# Minibinder variants against ribosomal protein uL6

The target is large ribosomal subunit protein uL6 from Synechococcus sp.

Target sequence: MSRIGRRPIALPAKVEIQIDGQHIAVKGPKGQLSRSLPPLITVQQNAQMLTVSRLNDSRPARQLHGLCRTLVANMVDGVSKGFERRLELVGVGYRAAIQGSKLVLNVGYSHPVEIPFPPGIQIAVEGNNIIVVSGTDKELVGNTAARIRAVRPPEPYKGKGIRYLGEQVRRKAGKSGKAKK

Starting binder sequence: GDEEALLDNYNFVKNKLDAGEETDEEIVKSLFPFYKEWVEERGEDPLEIDTEEEARQLFQLMKGFYLAQQ

The predicted pose of the binder on its target:
Amino acid sequence: MSRIGRRPIALPAKVEIQIDGQHIAVKGPKGQLSRSLPPLITVQQNAQMLTVSRLNDSRPARQLHGLCRTLVANMVDGVSKGFERRLELVGVGYRAAIQGSKLVLNVGYSHPVEIPFPPGIQIAVEGNNIIVVSGTDKELVGNTAARIRAVRPPEPYKGKGIRYLGEQVRRKAGKSGKAKK
Amino acid sequence: GDEEALLDNYNFVKNKLDAGEETDEEIVKSLFPFYKEWVEERGEDPLEIDTEEEARQLFQLMKGFYLAQQ
Repeated sequence: MSRIGRRPIALPAKVEIQIDGQHIAVKGPKGQLSRSLPPLITVQQNAQMLTVSRLNDSRPARQLHGLCRTLVANMVDGVSKGFERRLELVGVGYRAAIQGSKLVLNVGYSHPVEIPFPPGIQIAVEGNNIIVVSGTDKELVGNTAARIRAVRPPEPYKGKGIRYLGEQVRRKAGKSGKAKK
Repeated sequence: GDEEALLDNYNFVKNKLDAGEETDEEIVKSLFPFYKEWVEERGEDPLEIDTEEEARQLFQLMKGFYLAQQ
């Protein structure tokens, strides 16, 4: 019997929970999120604690329990403090800008790449080379950051491209002293 | 731990299903090595997925959950 999935989720101040059958909604200063839970999983609120439980100890129930607890905990964190992921442009002439509700990337292609903000996501640019992706949905923030990075992933020689801030880019030993073959 | 592993593998499955470019079996065949790489990077094996069949079982569970969210 796993005790990890039974560990209560502490509710920060100003986070409100609504549970309607298998549907859970969380509201907080940063926004609101909702999700439906599978029938093997239940959630209960006691004071400022949420407990996510499973109906039995089968392997599917244990796996769903862990996944659902994590997703609910992330919803609580997302609406209270939010999530963000930072990206960095590396390369001469590479820059990012915000135009209305679009991210505009100039990263070495013949045309700018325009990425509309997904619902619930905010994108900002700092110093025209740092992209900040934020929102309440941790998975959507991460996926959005990954899609931006995929526009021009860092190349292995000079590291030019879009990388996660602090990402260690694998480099080849392709030296400039190698003759142009 | 197991909660982080479940979330990362669910996100992998969800992204593949969202893209809609692969069959279920193609996703399973990529999920198994994805999990083994996850294990190697973190030095823990919390889901104990040792065979492709176990990866298929995890995939079916996650697909069921994914479809319920649509």

All structures and binding outcomes here are computational predictions, and none has been measured.

## Trial 1: D2W/K14S

The starting binder is the first baseline, the design to beat. In its helix 1, D2 grazes target I4 and K14 has no stable partner. What does D2W/K14S do to affinity?

Prediction: It reduces affinity, and the baseline stays. The variant cannot be placed reliably on the target, so contacts do not reveal which replacement is responsible.

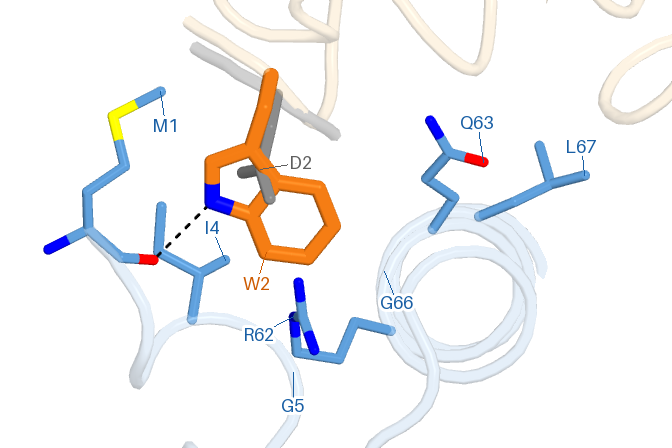
D2W near target I4, R62 and Q63, with the old side chain gray, the new one orange and target residues blue. The close-ups each come from a single predicted structure, whose polar contacts are dashed; the description keeps to bonds found in a majority of the models.

## Trial 2: L7R/L61M

Binder L7, in helix 1, rests against target T70, L71 and E139, while L61, in helix 3, meets target P60, Q63 and L64. Does L7R/L61M damage the interface?

Prediction: Yes, binding likely suffers, and the pair is dropped. No dependable bound structure emerges. Arginine may be a poor neighbor for the nonpolar target L71, though its effect cannot be separated from methionine's.

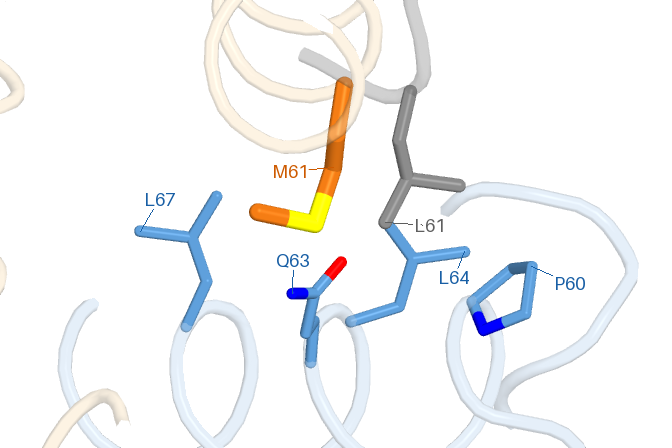
L61M beside target P60, Q63, L64 and L67.

## Trial 3: L61A

Alanine trims binder L61, which lies against target P60, Q63 and L64, to a methyl group. What would you expect L61A to do to binding strength, if anything?

Prediction: Probably little, so the baseline stands. The binding geometry is uncertain, but the result suggests that leucine's bulk is not essential here.

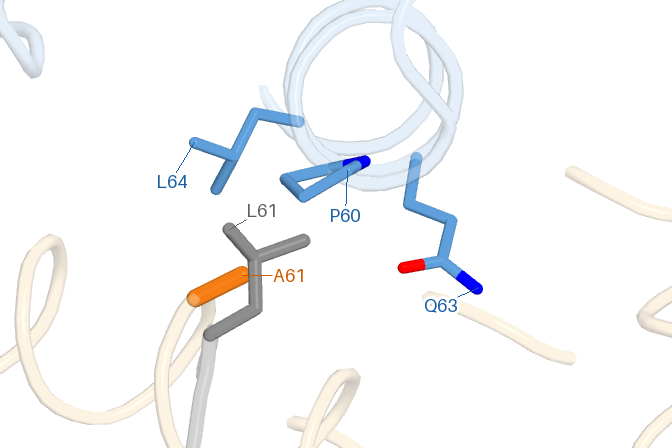
L61A beside target P60, Q63 and L64.

## Trial 4: D2V/E54Q

Binder D2 only brushes target I4, whereas E54, in helix 3, forms a salt bridge with target R59. How does removing both negative charges with D2V/E54Q affect affinity?

Prediction: It lowers affinity, and neither replacement is kept. The new contacts are unresolved. Neutral glutamine cannot form a salt bridge, but valine, which is less at home in helices than many residues, could also be responsible.

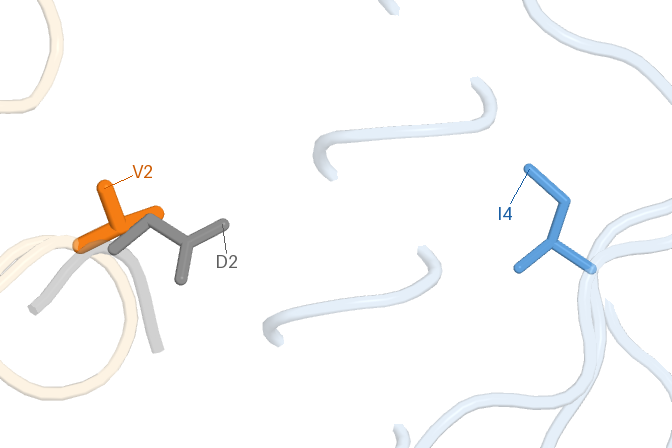
D2V near target I4.

## Trial 5: L6W/Q69Y

Binder L6, in helix 1, sits against target Q63, G66 and L67. Binder Q69, at the end of helix 3, hydrogen bonds to the backbone of target S36. Does L6W/Q69Y harm the interface?

Prediction: Yes, binding likely weakens, leaving the baseline in place. There is no trustworthy pose to inspect. Tryptophan might crowd the target helix, or tyrosine might fail to reproduce glutamine's hydrogen bond.

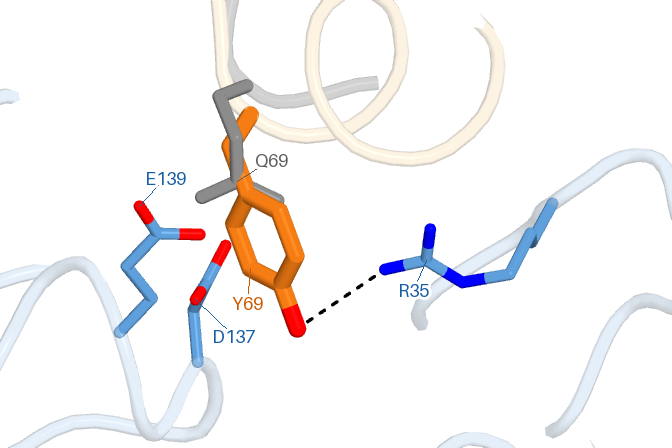
Q69Y with target R35, D137 and E139, the old binder overlaid on the new pose.

## Trial 6: E3A/N15H

In binder helix 1, E3 forms salt bridges with target R7 and R69 and touches target I4 and G66, while N15 hydrogen bonds to target N143. What should E3A/N15H do to binding strength?

Prediction: Probably weaken it, so both are discarded. The variant's placement is unclear. Alanine cannot pair with the arginines, a plausible cost, although histidine may contribute too.

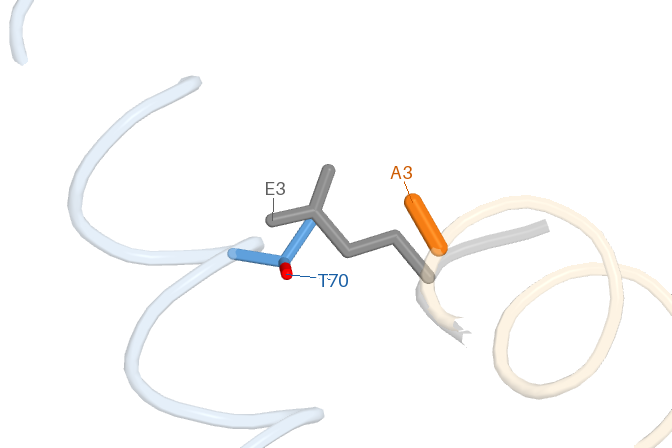
E3A with target T70, the old binder overlaid on the new pose.

## Trial 7: D2Y

Binder D2, at the start of helix 1, makes only glancing contact with target I4. What does D2Y do to affinity?

Prediction: It raises affinity greatly, and this variant becomes the baseline. Y2 lies against target R62, and binder F65 gains contact with target L64, although binder E3 leaves target I4 and the E48 backbone loses its hydrogen bond to target R59. The ring probably offers arginine a broad surface to rest on. Tryptophan fared worse alongside K14S, so other aromatics may not serve equally well.

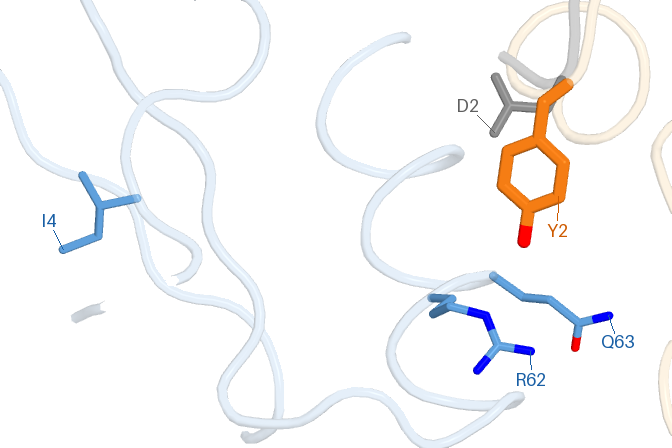
D2Y near target I4, R62 and Q63.

## Trial 8: E52L

Binder E52, in helix 3, has no lasting contact with the target. Does E52L damage the interface?

Prediction: No, binding likely holds, and the baseline keeps E52. Leucine finds no partner either, which probably explains the indifference. Elsewhere, binder E3 gains contacts with target I4 and G5, and binder N11 with target N143, without evident benefit.

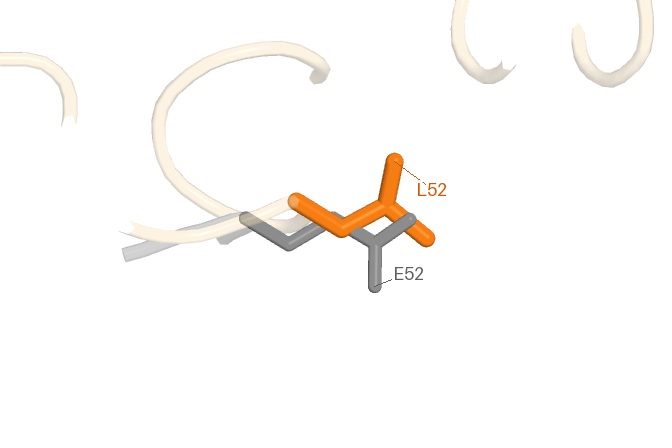
E52L, with no target residue close enough to draw.

## Trial 9: N15I/Q69N

Binder N15 hydrogen bonds to target N143, and in this baseline Q69 bonds to both target R35 and the S36 backbone. What would you expect N15I/Q69N to do to binding strength?

Prediction: Probably weaken it, and the pair is set aside. I15 scarcely reaches target N143, while the shorter N69 keeps target S36 but loses R35. The missing hydrogen bonds may outweigh new contacts from binder Y2 and E3 around target I4 and R62.

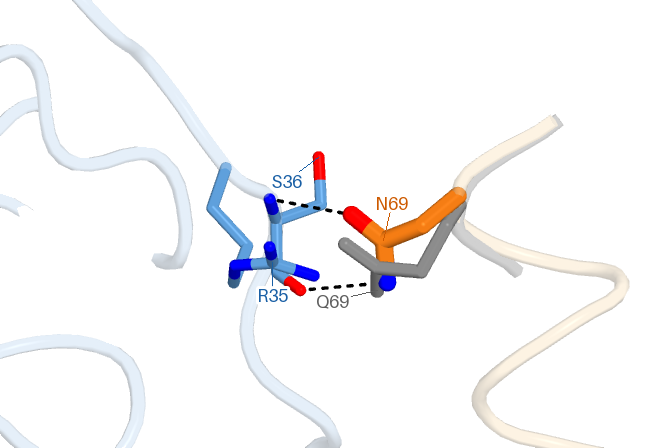
Q69N beside target R35 and S36.

## Trial 10: N15I

Here only binder N15, the hydrogen-bond partner of target N143, changes. What does N15I alone do to affinity?

Prediction: It reduces affinity, so N15 stays. Isoleucine packs against target N143, but its side chain cannot hydrogen bond. Nonpolar contact appears to be a poor substitute for pairing one amide with another.

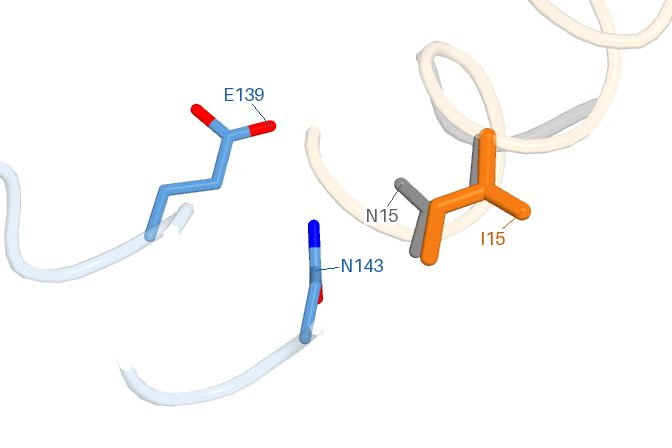
N15I near target E139 and N143.

## Trial 11: K14H/L47D

Binder K14 now skims target E139, and L47, in a binder loop, hydrogen bonds through its backbone to target R59. Does K14H/L47D hurt the interface?

Prediction: Yes, binding likely suffers badly, and the baseline is unchanged. With no reliable bound structure, the cause is open. Aspartate could disturb the loop that presents its backbone to R59, or histidine could suit E139 less well than the longer, charged lysine.

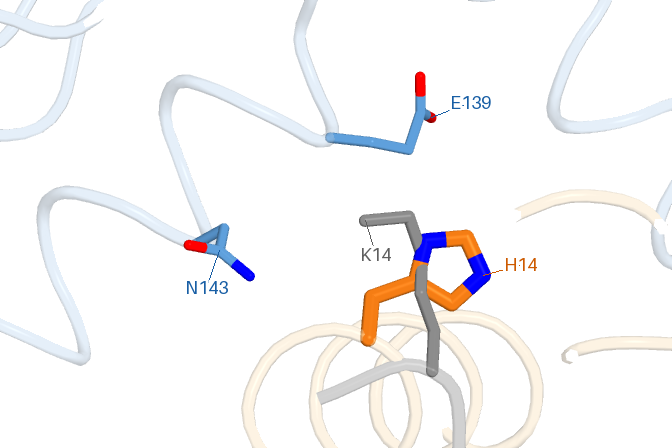
K14H near target E139 and N143.

## Trial 12: K14R/L61T

Binder K14 lightly touches target E139, and L61 presses against target P60, Q63 and L64. What, if anything, should K14R/L61T do to binding strength?

Prediction: Probably strengthen it greatly, and both replacements enter the baseline. R14 still only skims target E139. T61 keeps target P60 and L64 but releases Q63. Binder Q57 now hydrogen bonds to Q63 and rests on target R59, which also regains its bond to the binder's E48 backbone. The smaller threonine may let these neighbors settle closer, though neither replacement can be credited alone.

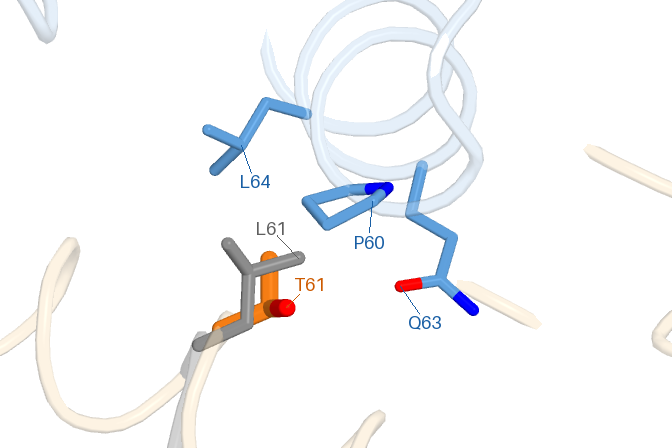
L61T beside target P60, Q63 and L64.

## Trial 13: T61V/M62L

In binder helix 3, T61 touches target P60 and L64, while M62 has no consistent partner. How does T61V/M62L affect affinity?

Prediction: It lowers affinity, so the baseline stands. V61 keeps threonine's contacts, and L62 just reaches target L67. Binder Y2 gains contacts with target R62 and Q63, but the salt bridges from binder E3 to target R7 and from binder E54 to target R59 disappear, as does Q57's packing on R59. A subtle shift across the interface may be the cost.

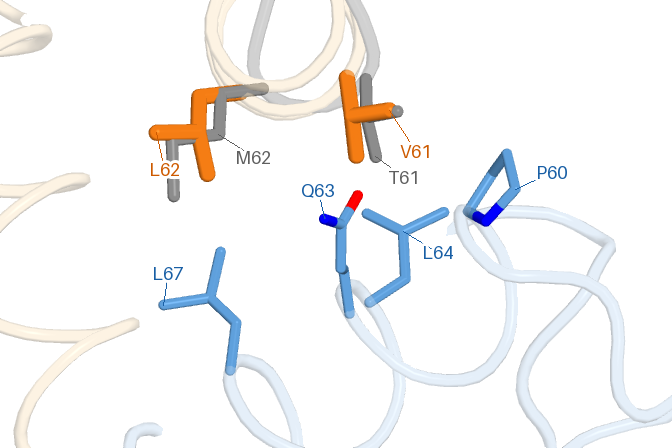
T61V/M62L with target P60, Q63, L64 and L67.

## Trial 14: Q57E/T61L

Binder Q57, in helix 3, leans on target R59 and hydrogen bonds to target Q63. A turn away, T61 meets target P60 and L64. Does Q57E/T61L damage the interface?

Prediction: Yes, binding likely suffers severely, and neither is retained. E57 has no steady partner, despite a charge that could complement R59. L61 adds contact with target Q63, while binder L58 loses Q63 and binder F65 loses target L64. Together, the replacements may undo the arrangement around Q63 seen in trial 12.

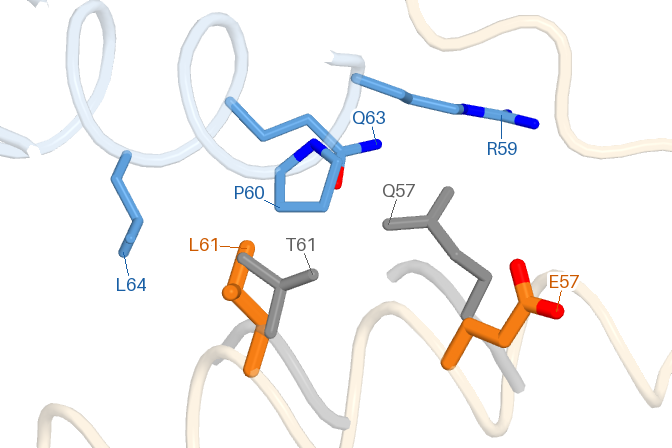
Q57E/T61L with target R59, P60, Q63 and L64.

## Trial 15: N15Q/E54Q

Binder N15 hydrogen bonds to target N143, and E54 pairs with the charge of target R59. What would you expect N15Q/E54Q to do to binding strength?

Prediction: Probably nothing much, and the baseline remains. Q15 preserves the hydrogen bond and also packs against N143. Q54 hardly touches R59, and binder L6 loses target L67. A new hydrogen bond from binder Q57 to target R59 and a salt bridge from binder R14 to target E139 may compensate.

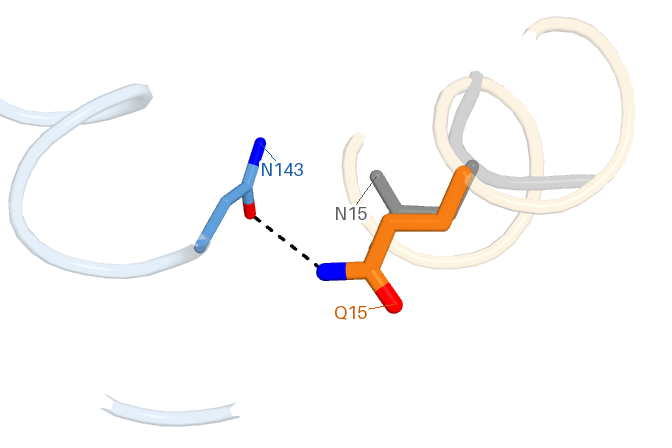
N15Q beside target N143.

## Trial 16: T61V/A68L

Binder T61 contacts target P60 and L64, while A68, late in helix 3, barely reaches target S36. What does T61V/A68L do to affinity?

Prediction: It raises affinity slightly, giving a new baseline. V61 retains P60 and L64, and L68 spreads across target S36, L37 and P38. Binder Y2 gains contacts with target R62 and Q63, but binder Q57 loses target R59 and Q63, and binder Q69 loses target R35. Leucine's added surface may narrowly outweigh those losses, though it is not tested alone.

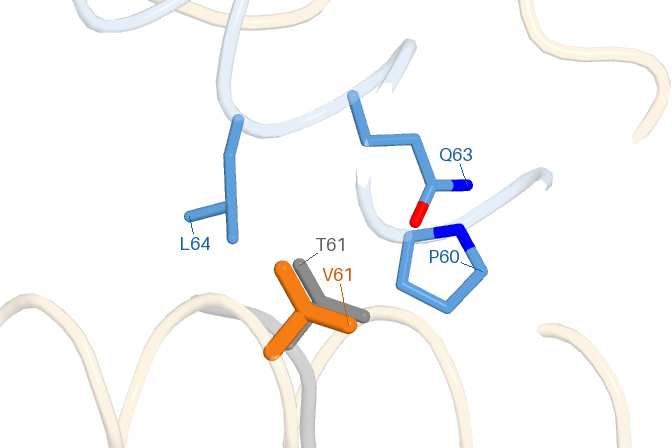
T61V beside target P60, Q63 and L64.

## Trial 17: E54D/V61L

Binder E54 forms a salt bridge with target R59, and V61 rests on target P60 and L64. Does E54D/V61L harm the interface?

Prediction: No, binding likely holds, and the baseline stays. The shorter D54 maintains the salt bridge. L61 reaches target Q63 as binder Y2 and L58 lose it, while binder E3 and F65 gain packing elsewhere. Leucine may be tolerated here because binder Q57, unlike in trial 14, has no bond to Q63 left to lose.

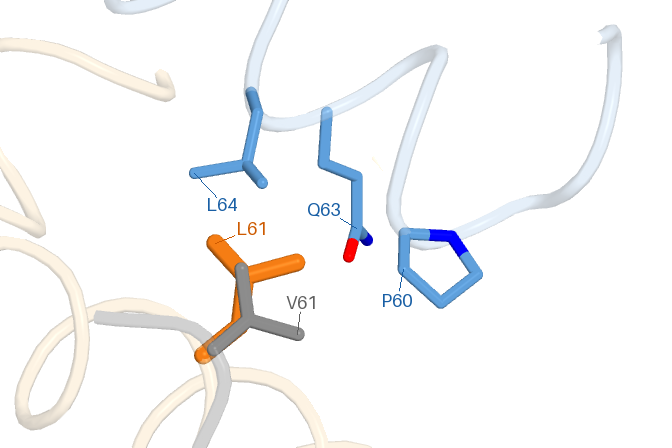
V61L beside target P60, Q63 and L64.

## Trial 18: R14M/D50E

Binder R14 now packs against target E139 and forms a salt bridge with it, but also lies near the positive target R35. D50, in a binder loop, has no regular target contact. What should R14M/D50E do to binding strength?

Prediction: Probably little, so neither is adopted. M14 and E50 make no steady contact, while binder E41 gains a salt bridge with target K181. That gain, with relief of repulsion from R35, may balance the loss of E139.

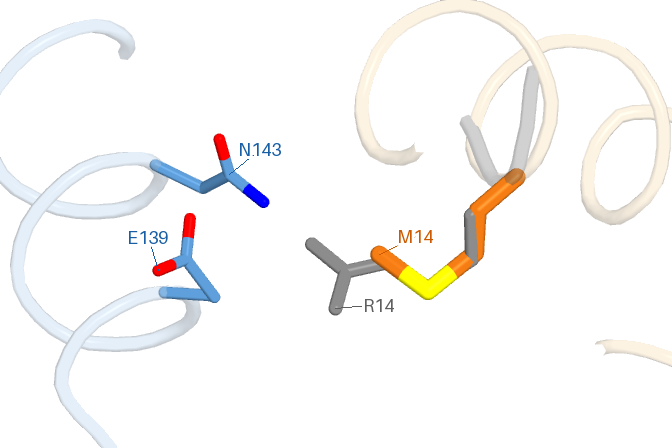
R14M near target E139 and N143.

## The best design and what the target wants

The best design carries D2Y/K14R/L61V/A68L relative to the start and is predicted to bind far better, with a confidently modelled interface.

Final binder sequence: GYEEALLDNYNFVRNKLDAGEETDEEIVKSLFPFYKEWVEERGEDPLEIDTEEEARQLFQVMKGFYLLQQ

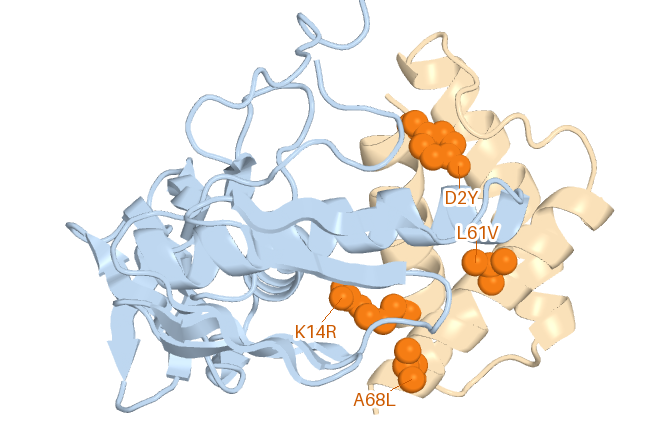
The final complex, with the target pale blue, the binder pale orange and side chains that differ from the start as orange spheres.

On binder helix 1, the predictions favor tyrosine at position 2 against target R62, the only gain traced to a single replacement. They also favor an amide at 15 to hydrogen bond with target N143. The best design keeps an acid at 3 for target R7 and R69, and L6, L7 and Y10 against the target helix bearing L67 and L71. Arginine at 14 pairs with target E139 but appears replaceable.

Elsewhere, the binder's loop backbone at 47 and 48 and an acid at 54 hold target R59, although glutamine at 54 is tolerated alongside N15Q. Position 61 covers target P60 and L64. Both improving pairs put a compact threonine or valine there, but its effect seems to depend on its neighbors. Binder F65, never varied, covers the nonpolar patch of target P38, L64, L67, C68 and L71. Leucine at 68 extends that packing to target S36 through P38, beside the hydrogen bond from binder Q69 to the S36 backbone.

The predictions argue against trading the hydrogen bond at binder position 15 for nonpolar contact. More tentatively, since the evidence comes from paired replacements, they disfavor removing the acid at 3, introducing charge at 7, 47 or 57, and placing bulky aromatics at 6 or 69.